Fitting a nanobody to a charged helical face of an MmcQ-like protein

This site poses a problem of mixed chemistry. Glutamates and arginines lie among leucines on a largely helical surface, so a binder has to cover hydrocarbon while finding partners for the charges it buries. Every structure and binding effect described here was computed, and none was measured.

The target was an MmcQ-like protein: MDIEQVRDYCLQLPGVTEDAPYGPQMVVFRIEGKIFLHLPLEYADPRISIKLPPEEGQELRERYEAVSAAYHLNKRHWNDVLIENRFSEEQIKSWILESYRLVLNGLPKRLREKYSGA

The starting design was a 125-residue nanobody: QVQLVESGGGSVQAGGSLRLSCAASGTLLSNYDLGWFRQAPGKEREGVAALRPGFGSTYYADSVKGRFTVSLDNAKNTVYLQMNSLKPEDTALYYCAAIFSQASRLLSPGSYDYWGQGTQVTVSA

Backbone model:
């Protein structure tokens, strides 16, 4: 999966916006103002940072060398994933969706319900 | 809207087996956290088993570990609860439940938005 496929998938999710709060070489994707994916654009080996439940993230990091604790973010929840030629497109999309769903779970019920059954 | 329909309940003698099914319409269950719950007369609804398809993770109440198995058939958009070595204390109304956002407590009824109507399981001694 490449950077453009990641961007396209994120924008297909209900209510997702993109912006560059850290400058033009780092795009973030948000739901209700909360970031669920960081997409740095300058790495030779493309990667994303996604938010996962701590136990699930730890299991992935133990299983896969291409998954590591996020370098610049809360290491308990944020995970860096190498996306090119490491995993199927379906697997990466599934983890992106889980990050999006985790962030939705942190919203007030009235906001969260806007996206139920997406 | 997500709609959940349970089936497969019935009467069985202790030591027997049943398989419950929960079919969904209006969405893909692979995008949801999924749970099986039960409620015996005079008791609170309790979590039995849960599945987080995105990670392939399954969770079980201690009282059913080793006897019950939860699974998802993506092609049929149906979650199953295989119940083996049934005991009289397993007698209850069984519900399936789903939530699109991640459930904060997978075996807690309060974590789920969508519920089926329930299917009765009766285990005689």
């Amino acid at each position: 999966m490449d950077i453009e496929q990641v961007r396209d998938y994120c924008l297909q999710l209900p209510g997702v916006t993109e912006d560059a709060p850290y400058g033009p070489q780092m795009v973030v994707f948000r739901i209700e103002g909360k970031i669920f994916l960081h997409l740095p654009l300058e790495y030779a080996d493309p990667r994303i940072s996604i938010k996962l439940p701590p136990e699930e993230g730890q299991e992935l990091r133990e299983r896969y060398e291409a998954v590591s604790a996020a370098y610049h973010l809360n290491k308990r929840h944020w995970n860096d994933v190498l996306i090119e030629n490491r995993f199927s497109e379906e697997q990466i999309k599934s983890w992106i969706l889980e990050s999006y769903r985790l962030v939705l779970n942190g919203l007030p019920k009235r906001l969260r319900e806007k996206y139920s059954g997406a | 809207q997500v709609q959940l329909v349970e089936s497969g309940g019935g009467s069985v003698q202790a030591g027997g087996s049943l398989r419950l099914s929960c079919a969904a319409s209006g969405t893909l269950l692979s995008n949801y956290d999924l749970g099986w719950f039960r409620q015996a007369p005079g008791k609170e609804r309790e979590g039995v088993a849960a599945l987080r398809p995105g990670f392939g993770s399954t969770y079980y109440a201690d009282s059913v570990k080793g006897r019950f198995t939860v699974s998802l058939d993506n092609a049929k958009n149906t979650v199953y609860l295989q119940m083996n070595s049934l005991k009289p204390e397993d007698t209850a109304l069984y519900y399936c439940a789903a939530i699109f956002s991640q459930a904060s407590r997978l075996l807690s009824p309060g974590s789920y938005d969508y519920w089926g109507q329930g299917t009765q399981v009766t285990v005689s001694a």

Numbering is sequential along each chain, with no antibody scheme. Edited residues are always the nanobody's. Each mutant was built on and compared with the incumbent, the best design up to that point.

The first mutant had glycine in place of Ser104, a CDR3 residue that only grazed the target's Asn105. Its interface was predicted to bind far worse. No reliable pose emerged, and the starting design stayed. So faint a contact explains little, though glycine may have loosened the loop.

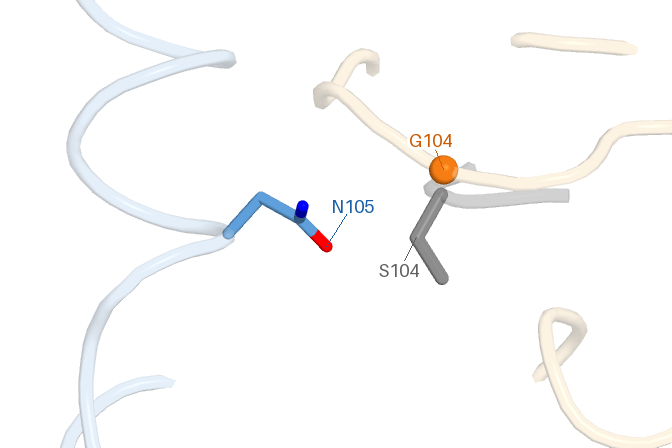
Glycine in place of Ser104 near target Asn105, overlaid on the earlier pose, with the old side chain gray, the new orange and the target blue. Only one of the repeated predictions is pictured each time, with dashes for its possible hydrogen bonds; the description keeps to bonds found in a majority of the models.

Next came alanine in place of Tyr32, asparagine in place of Ser57 and serine in place of Tyr114. Tyr32 brushed the target's Arg101 and C-terminal tail, Ser57 hydrogen-bonded to target Glu56, and Tyr114 lay against target Ser116. Modelled binding got much worse, with no dependable pose. Losing two rings beside the tail may have hurt, but the edits could not be separated.

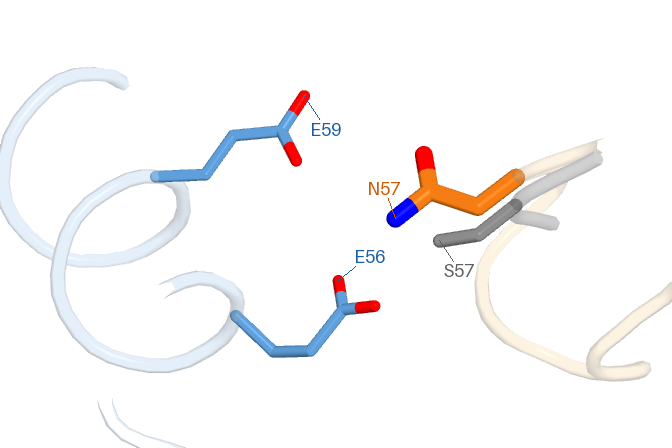
Asparagine in place of Ser57, overlaid near target Glu56 and Glu59.

Tryptophan in place of Asp33 was paired with methionine in place of Gly54. Asp33, in CDR1, formed a salt bridge with the target's Arg101 close to its Glu98, while Gly54, in CDR2, skimmed the same helix. The pair sharply reduced predicted binding and left the pose uncertain. A lost charge partner or crowding could have been responsible.

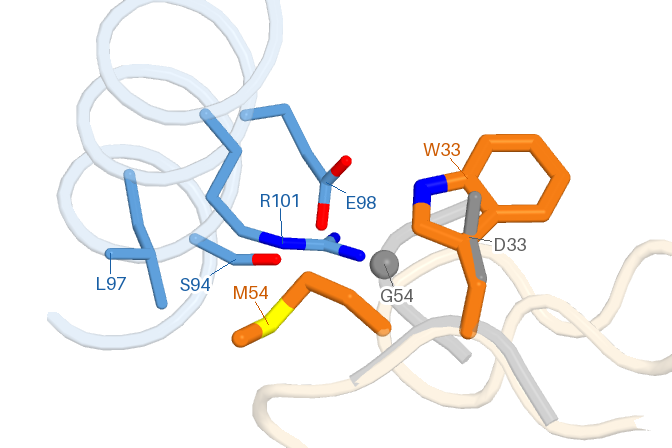
Tryptophan and methionine in place of Asp33 and Gly54, overlaid near target Ser94, Leu97, Glu98 and Arg101.

Another mutant put glutamate in place of Asn31, tyrosine in place of Gly54 and asparagine in place of Gln102. Asn31 touched the target's Leu97 and Arg101, and Gln102, in CDR3, hydrogen-bonded to its Glu98, Arg101 and Asn105. Expected affinity fell steeply, and the complex could not be placed with confidence. Asparagine keeps glutamine's amide but may have lacked the reach, and either other edit could also have contributed.

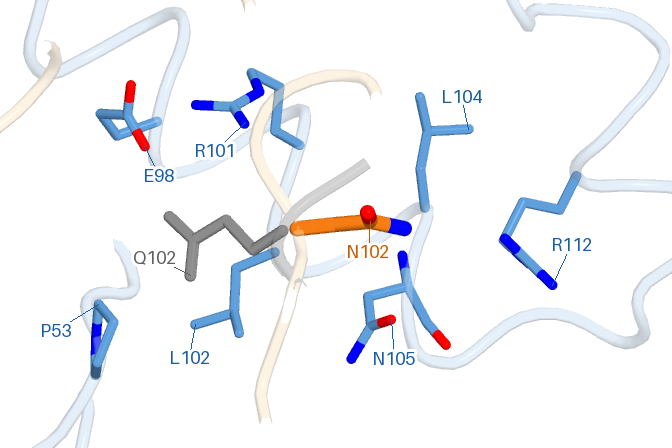
Asparagine in place of Gln102, overlaid near target Glu98, Arg101, Leu102 and Asn105.

Valine in place of Arg52, the salt-bridge partner of target Glu56, came with serine in place of Tyr114 again. This variant was predicted to bind far worse and had no trustworthy pose. Valine cannot pair with a carboxylate, although the missing tyrosine confounded that reading.

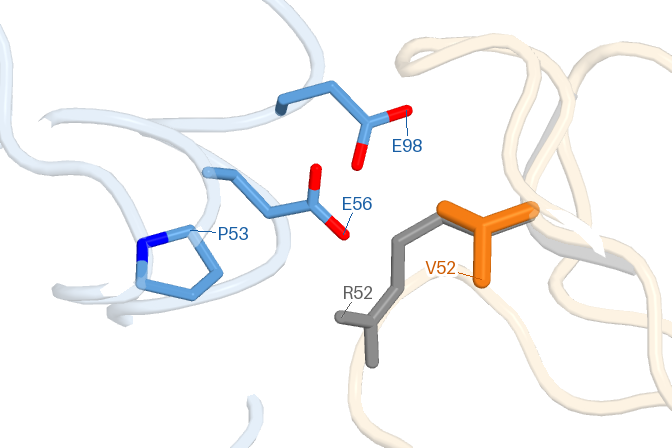
Valine in place of Arg52, overlaid near target Pro53, Glu56 and Glu98.

Asparagine in place of Ser101 accompanied phenylalanine in place of Gln102. The serine had rested against the target's Leu104, Asn105 and Arg112, hydrogen-bonding to the last. Computed binding got much worse, without a convincing pose. Both side chains grew, and the ring could not replace glutamine's side-chain hydrogen bonds.

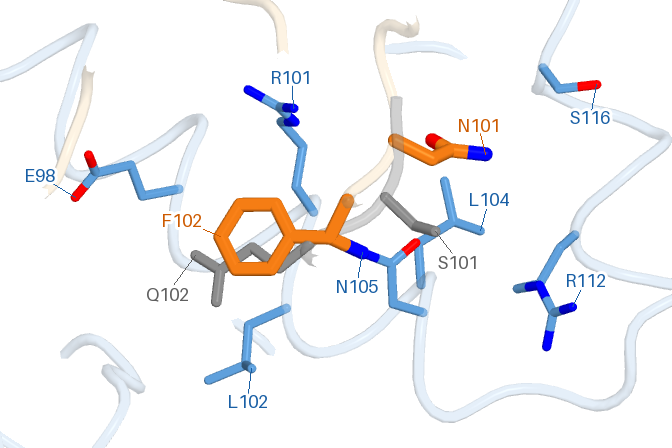
Asparagine and phenylalanine in place of Ser101 and Gln102, near target Glu98, Arg101, Asn105 and Arg112.

Threonine in place of Ser57, beside target Glu56, was combined with alanine in place of Ser101, beside target Arg112. Together they boosted predicted binding, and this mutant became the incumbent. Thr57 kept the hydrogen bond to Glu56, while Ala101 kept the packing but gave up the bond to Arg112. That bond was apparently dispensable, though neither edit could claim the gain alone.

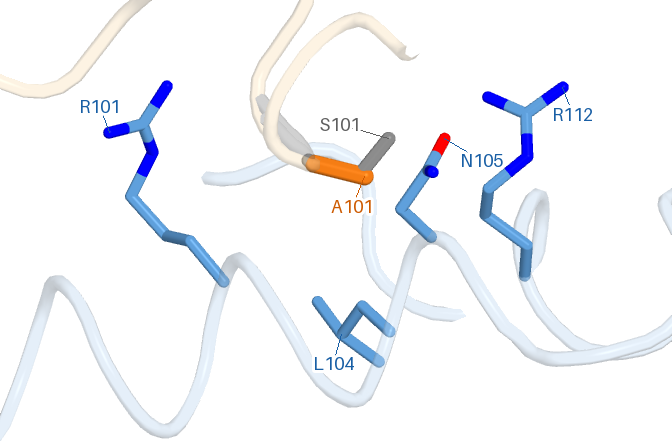
Alanine in place of Ser101, near target Leu104, Asn105 and Arg112.

Leucine then went in place of Phe55, whose ring in CDR2 lay across the target's Leu52, Pro53, Glu56, Leu60 and Glu98. Predicted affinity climbed substantially, and the leucine was carried forward. It packed against only Leu52, Glu56 and Glu98, and Thr57 now packed against Glu56 too. The smaller hydrophobe perhaps let the loop settle better between the two glutamates.

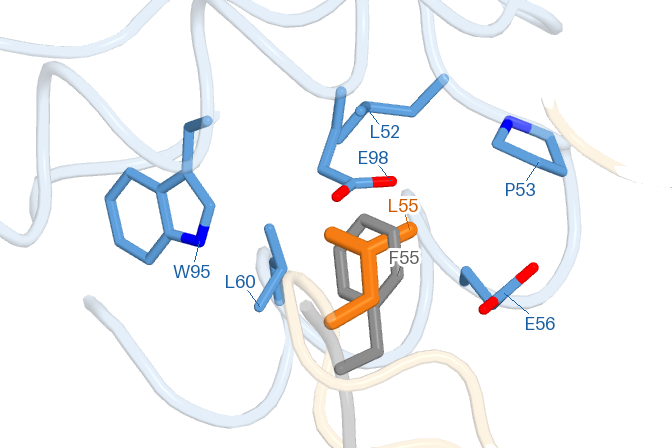
Leucine in place of Phe55, near target Leu52, Pro53, Glu56, Leu60 and Glu98.

Threonine in place of that Leu55 was tried with isoleucine in place of Phe100, a CDR3 ring contacting the target's Leu97, Tyr100, Arg101, Leu104 and tail. The modelled interface bound far worse, and no secure pose was found. Both replacements were smaller and beta-branched, so either could have left hydrophobic surface poorly covered.

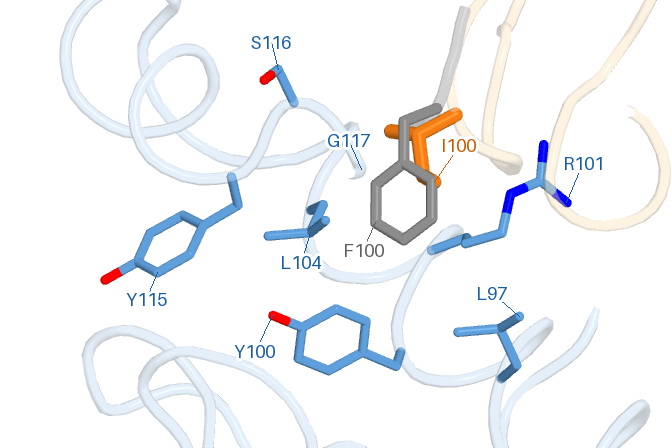
Isoleucine in place of Phe100, overlaid near target Leu97, Tyr100, Arg101 and Leu104.

The following mutant had phenylalanine in place of Tyr32, valine in place of Ile99 and threonine in place of Ala103. Tyr32 by now hydrogen-bonded to the backbone of target Ser116 and Gly117, whereas the other two hardly met the target. Predicted binding got better, and all three edits joined the incumbent. Phe32 still packed against Gly117, and Val99 and Thr103 stayed peripheral. Elsewhere, the nanobody's Val2 reached target Ala118, its Tyr114 bonded to the target's Ser116 backbone, and its Gln102 backbone regained a bond to target Asn105. Its Ser104 lost a hydrogen bond to Asn105, and its Asp113 a salt bridge to target Arg112. The tail may have seated better, but the contacts singled out no edit.

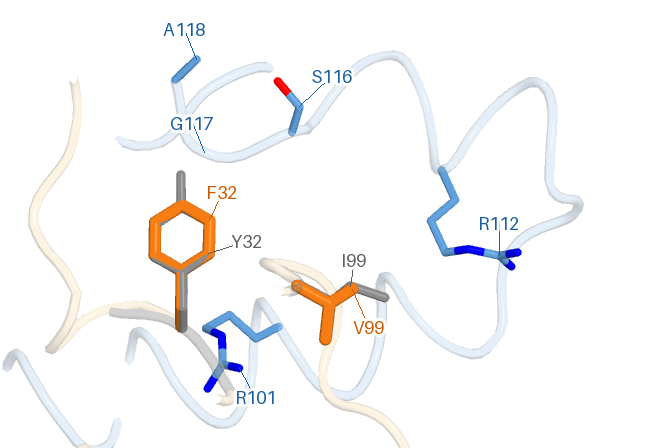
Phenylalanine and valine in place of Tyr32 and Ile99, near target Arg101, Ser116, Gly117 and Ala118.

Serine in place of Thr57, which bonded to and packed against target Glu56, came with tyrosine in place of Gln102, still bonded to target Glu98. These edits greatly reduced computed binding and gave no firm pose. Serine had served in the starting design, making the bulky tyrosine the likelier cause.

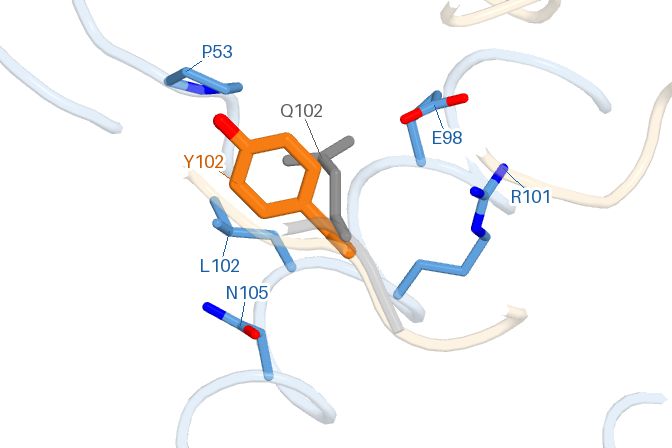
Tyrosine in place of Gln102, near target Pro53, Glu98, Arg101, Leu102 and Asn105.

Valine in place of Phe32, which covered target Gly117, was joined by asparagine in place of Asp33, the partner of target Arg101. Expected affinity dropped a long way, leaving the pose unresolved. Neutralizing the aspartate should have eased repulsion from target Glu98, but any relief was seemingly outweighed by losing the salt bridge, the ring or both.

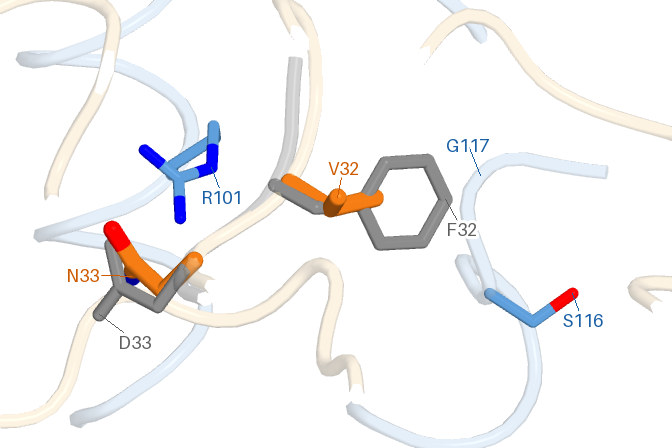
Valine and asparagine in place of Phe32 and Asp33, overlaid near target Arg101, Ser116 and Gly117.

Methionine in place of Gly54 was then tested alone, the glycine backbone now hydrogen-bonding to target Ser94. The variant was predicted to bind far worse, with no credible pose. This turn probably had no room for a large side chain, or needed glycine's backbone freedom, which would also fit the earlier methionine and tyrosine mutants.

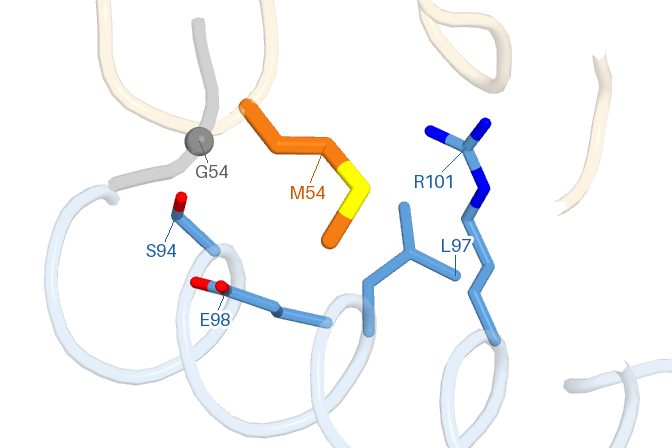
Methionine in place of Gly54, near target Ser94, Leu97, Glu98 and Arg101.

Tyrosine in place of Phe32, beside target Gly117, came with aspartate in place of the peripheral Thr103 and tryptophan in place of Tyr114, which hydrogen-bonded to target Ser116. Modelled binding got much worse, and the pose was unreliable. Tyr32 had been tolerated before, so suspicion fell more on the new charge or the larger ring.

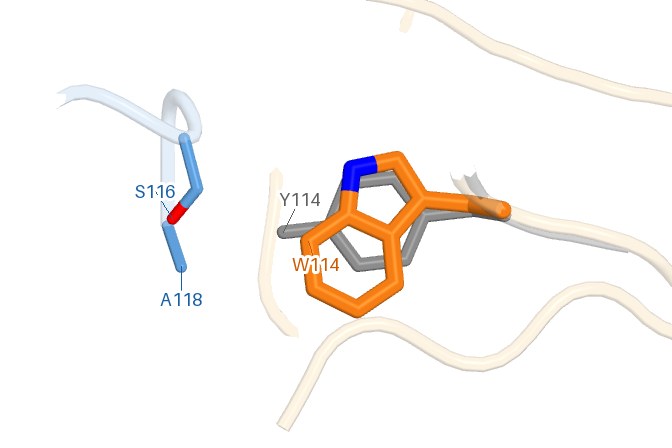
Tryptophan in place of Tyr114, overlaid near target Ser116 and Ala118.

Leucine in place of Asn31, which lay against target Leu97, was paired with phenylalanine in place of the hydrogen-bonding Gln102. The combination heavily reduced predicted binding, again without a settled pose. Extra hydrocarbon apparently could not make up for the two amides.

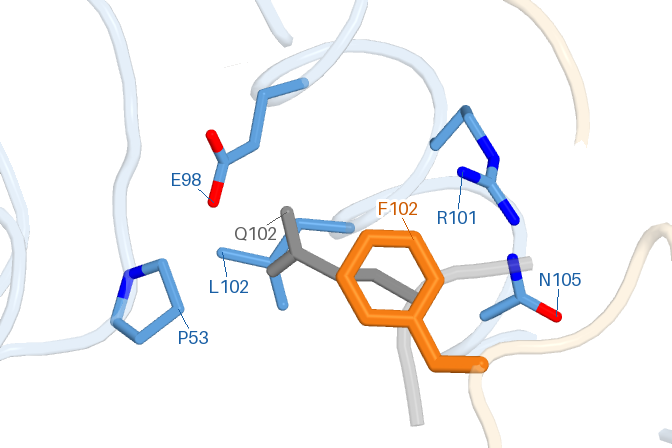
Phenylalanine in place of Gln102, near target Pro53, Glu98, Arg101, Leu102 and Asn105.

Arginine in place of Gln102 was made by itself, where the glutamine bonded to both the backbone and side chain of target Glu98. Computed affinity fell sharply, and no pose could be trusted. Arginine might have paired with that glutamate, but it is longer and brings positive charge beside the target's Arg101. Since the asparagine and aromatic mutants also fared badly, the position probably needed glutamine's particular length and neutral amide.

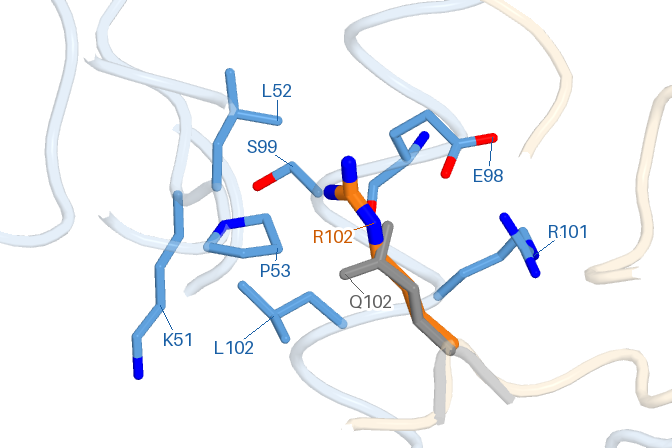
Arginine in place of Gln102, overlaid near target Pro53, Glu98, Arg101 and Leu102.

The best design overall carried Phe32, Leu55, Thr57, Val99, Ala101 and Thr103. It was predicted to bind far better than the start, with a confidently modelled interface.

Its sequence was: QVQLVESGGGSVQAGGSLRLSCAASGTLLSNFDLGWFRQAPGKEREGVAALRPGLGTTYYADSVKGRFTVSLDNAKNTVYLQMNSLKPEDTALYYCAAVFAQTSRLLSPGSYDYWGQGTQVTVSA

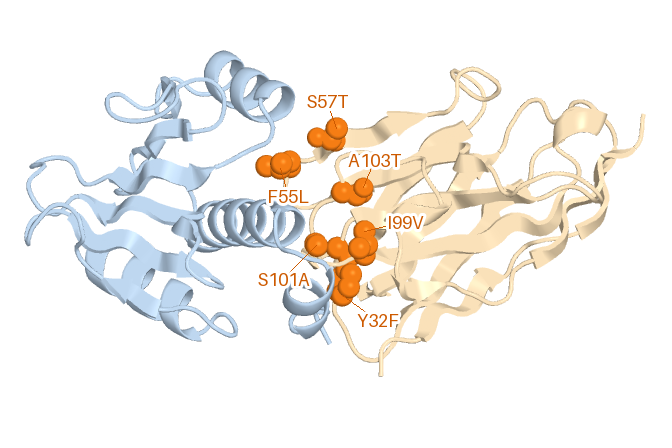
The final complex, with the target pale blue, the nanobody pale orange and the side chains that differ from the start as orange spheres.

The predictions favor a binder that meets the target's central helix with glutamine at 102 for Glu98, aspartate at 33 for Arg101, phenylalanine at 100 over Tyr100 and Leu104, and asparagine at 31 beside Leu97. In CDR2 they favor arginine at 52 and a small hydroxyl side chain at 57 for target Glu56, glycine at 54, and leucine over phenylalanine at 55. A small residue suits binder position 101, and rings at 32 and 114 suit the target's tail. The evidence is clearest for binder positions 54, 55, 102 and 104, which were edited singly. The changes to avoid are bulk at 54, replacement of Gln102, glycine at 104 and, less certainly, loss of the charge partners at 33 and 52.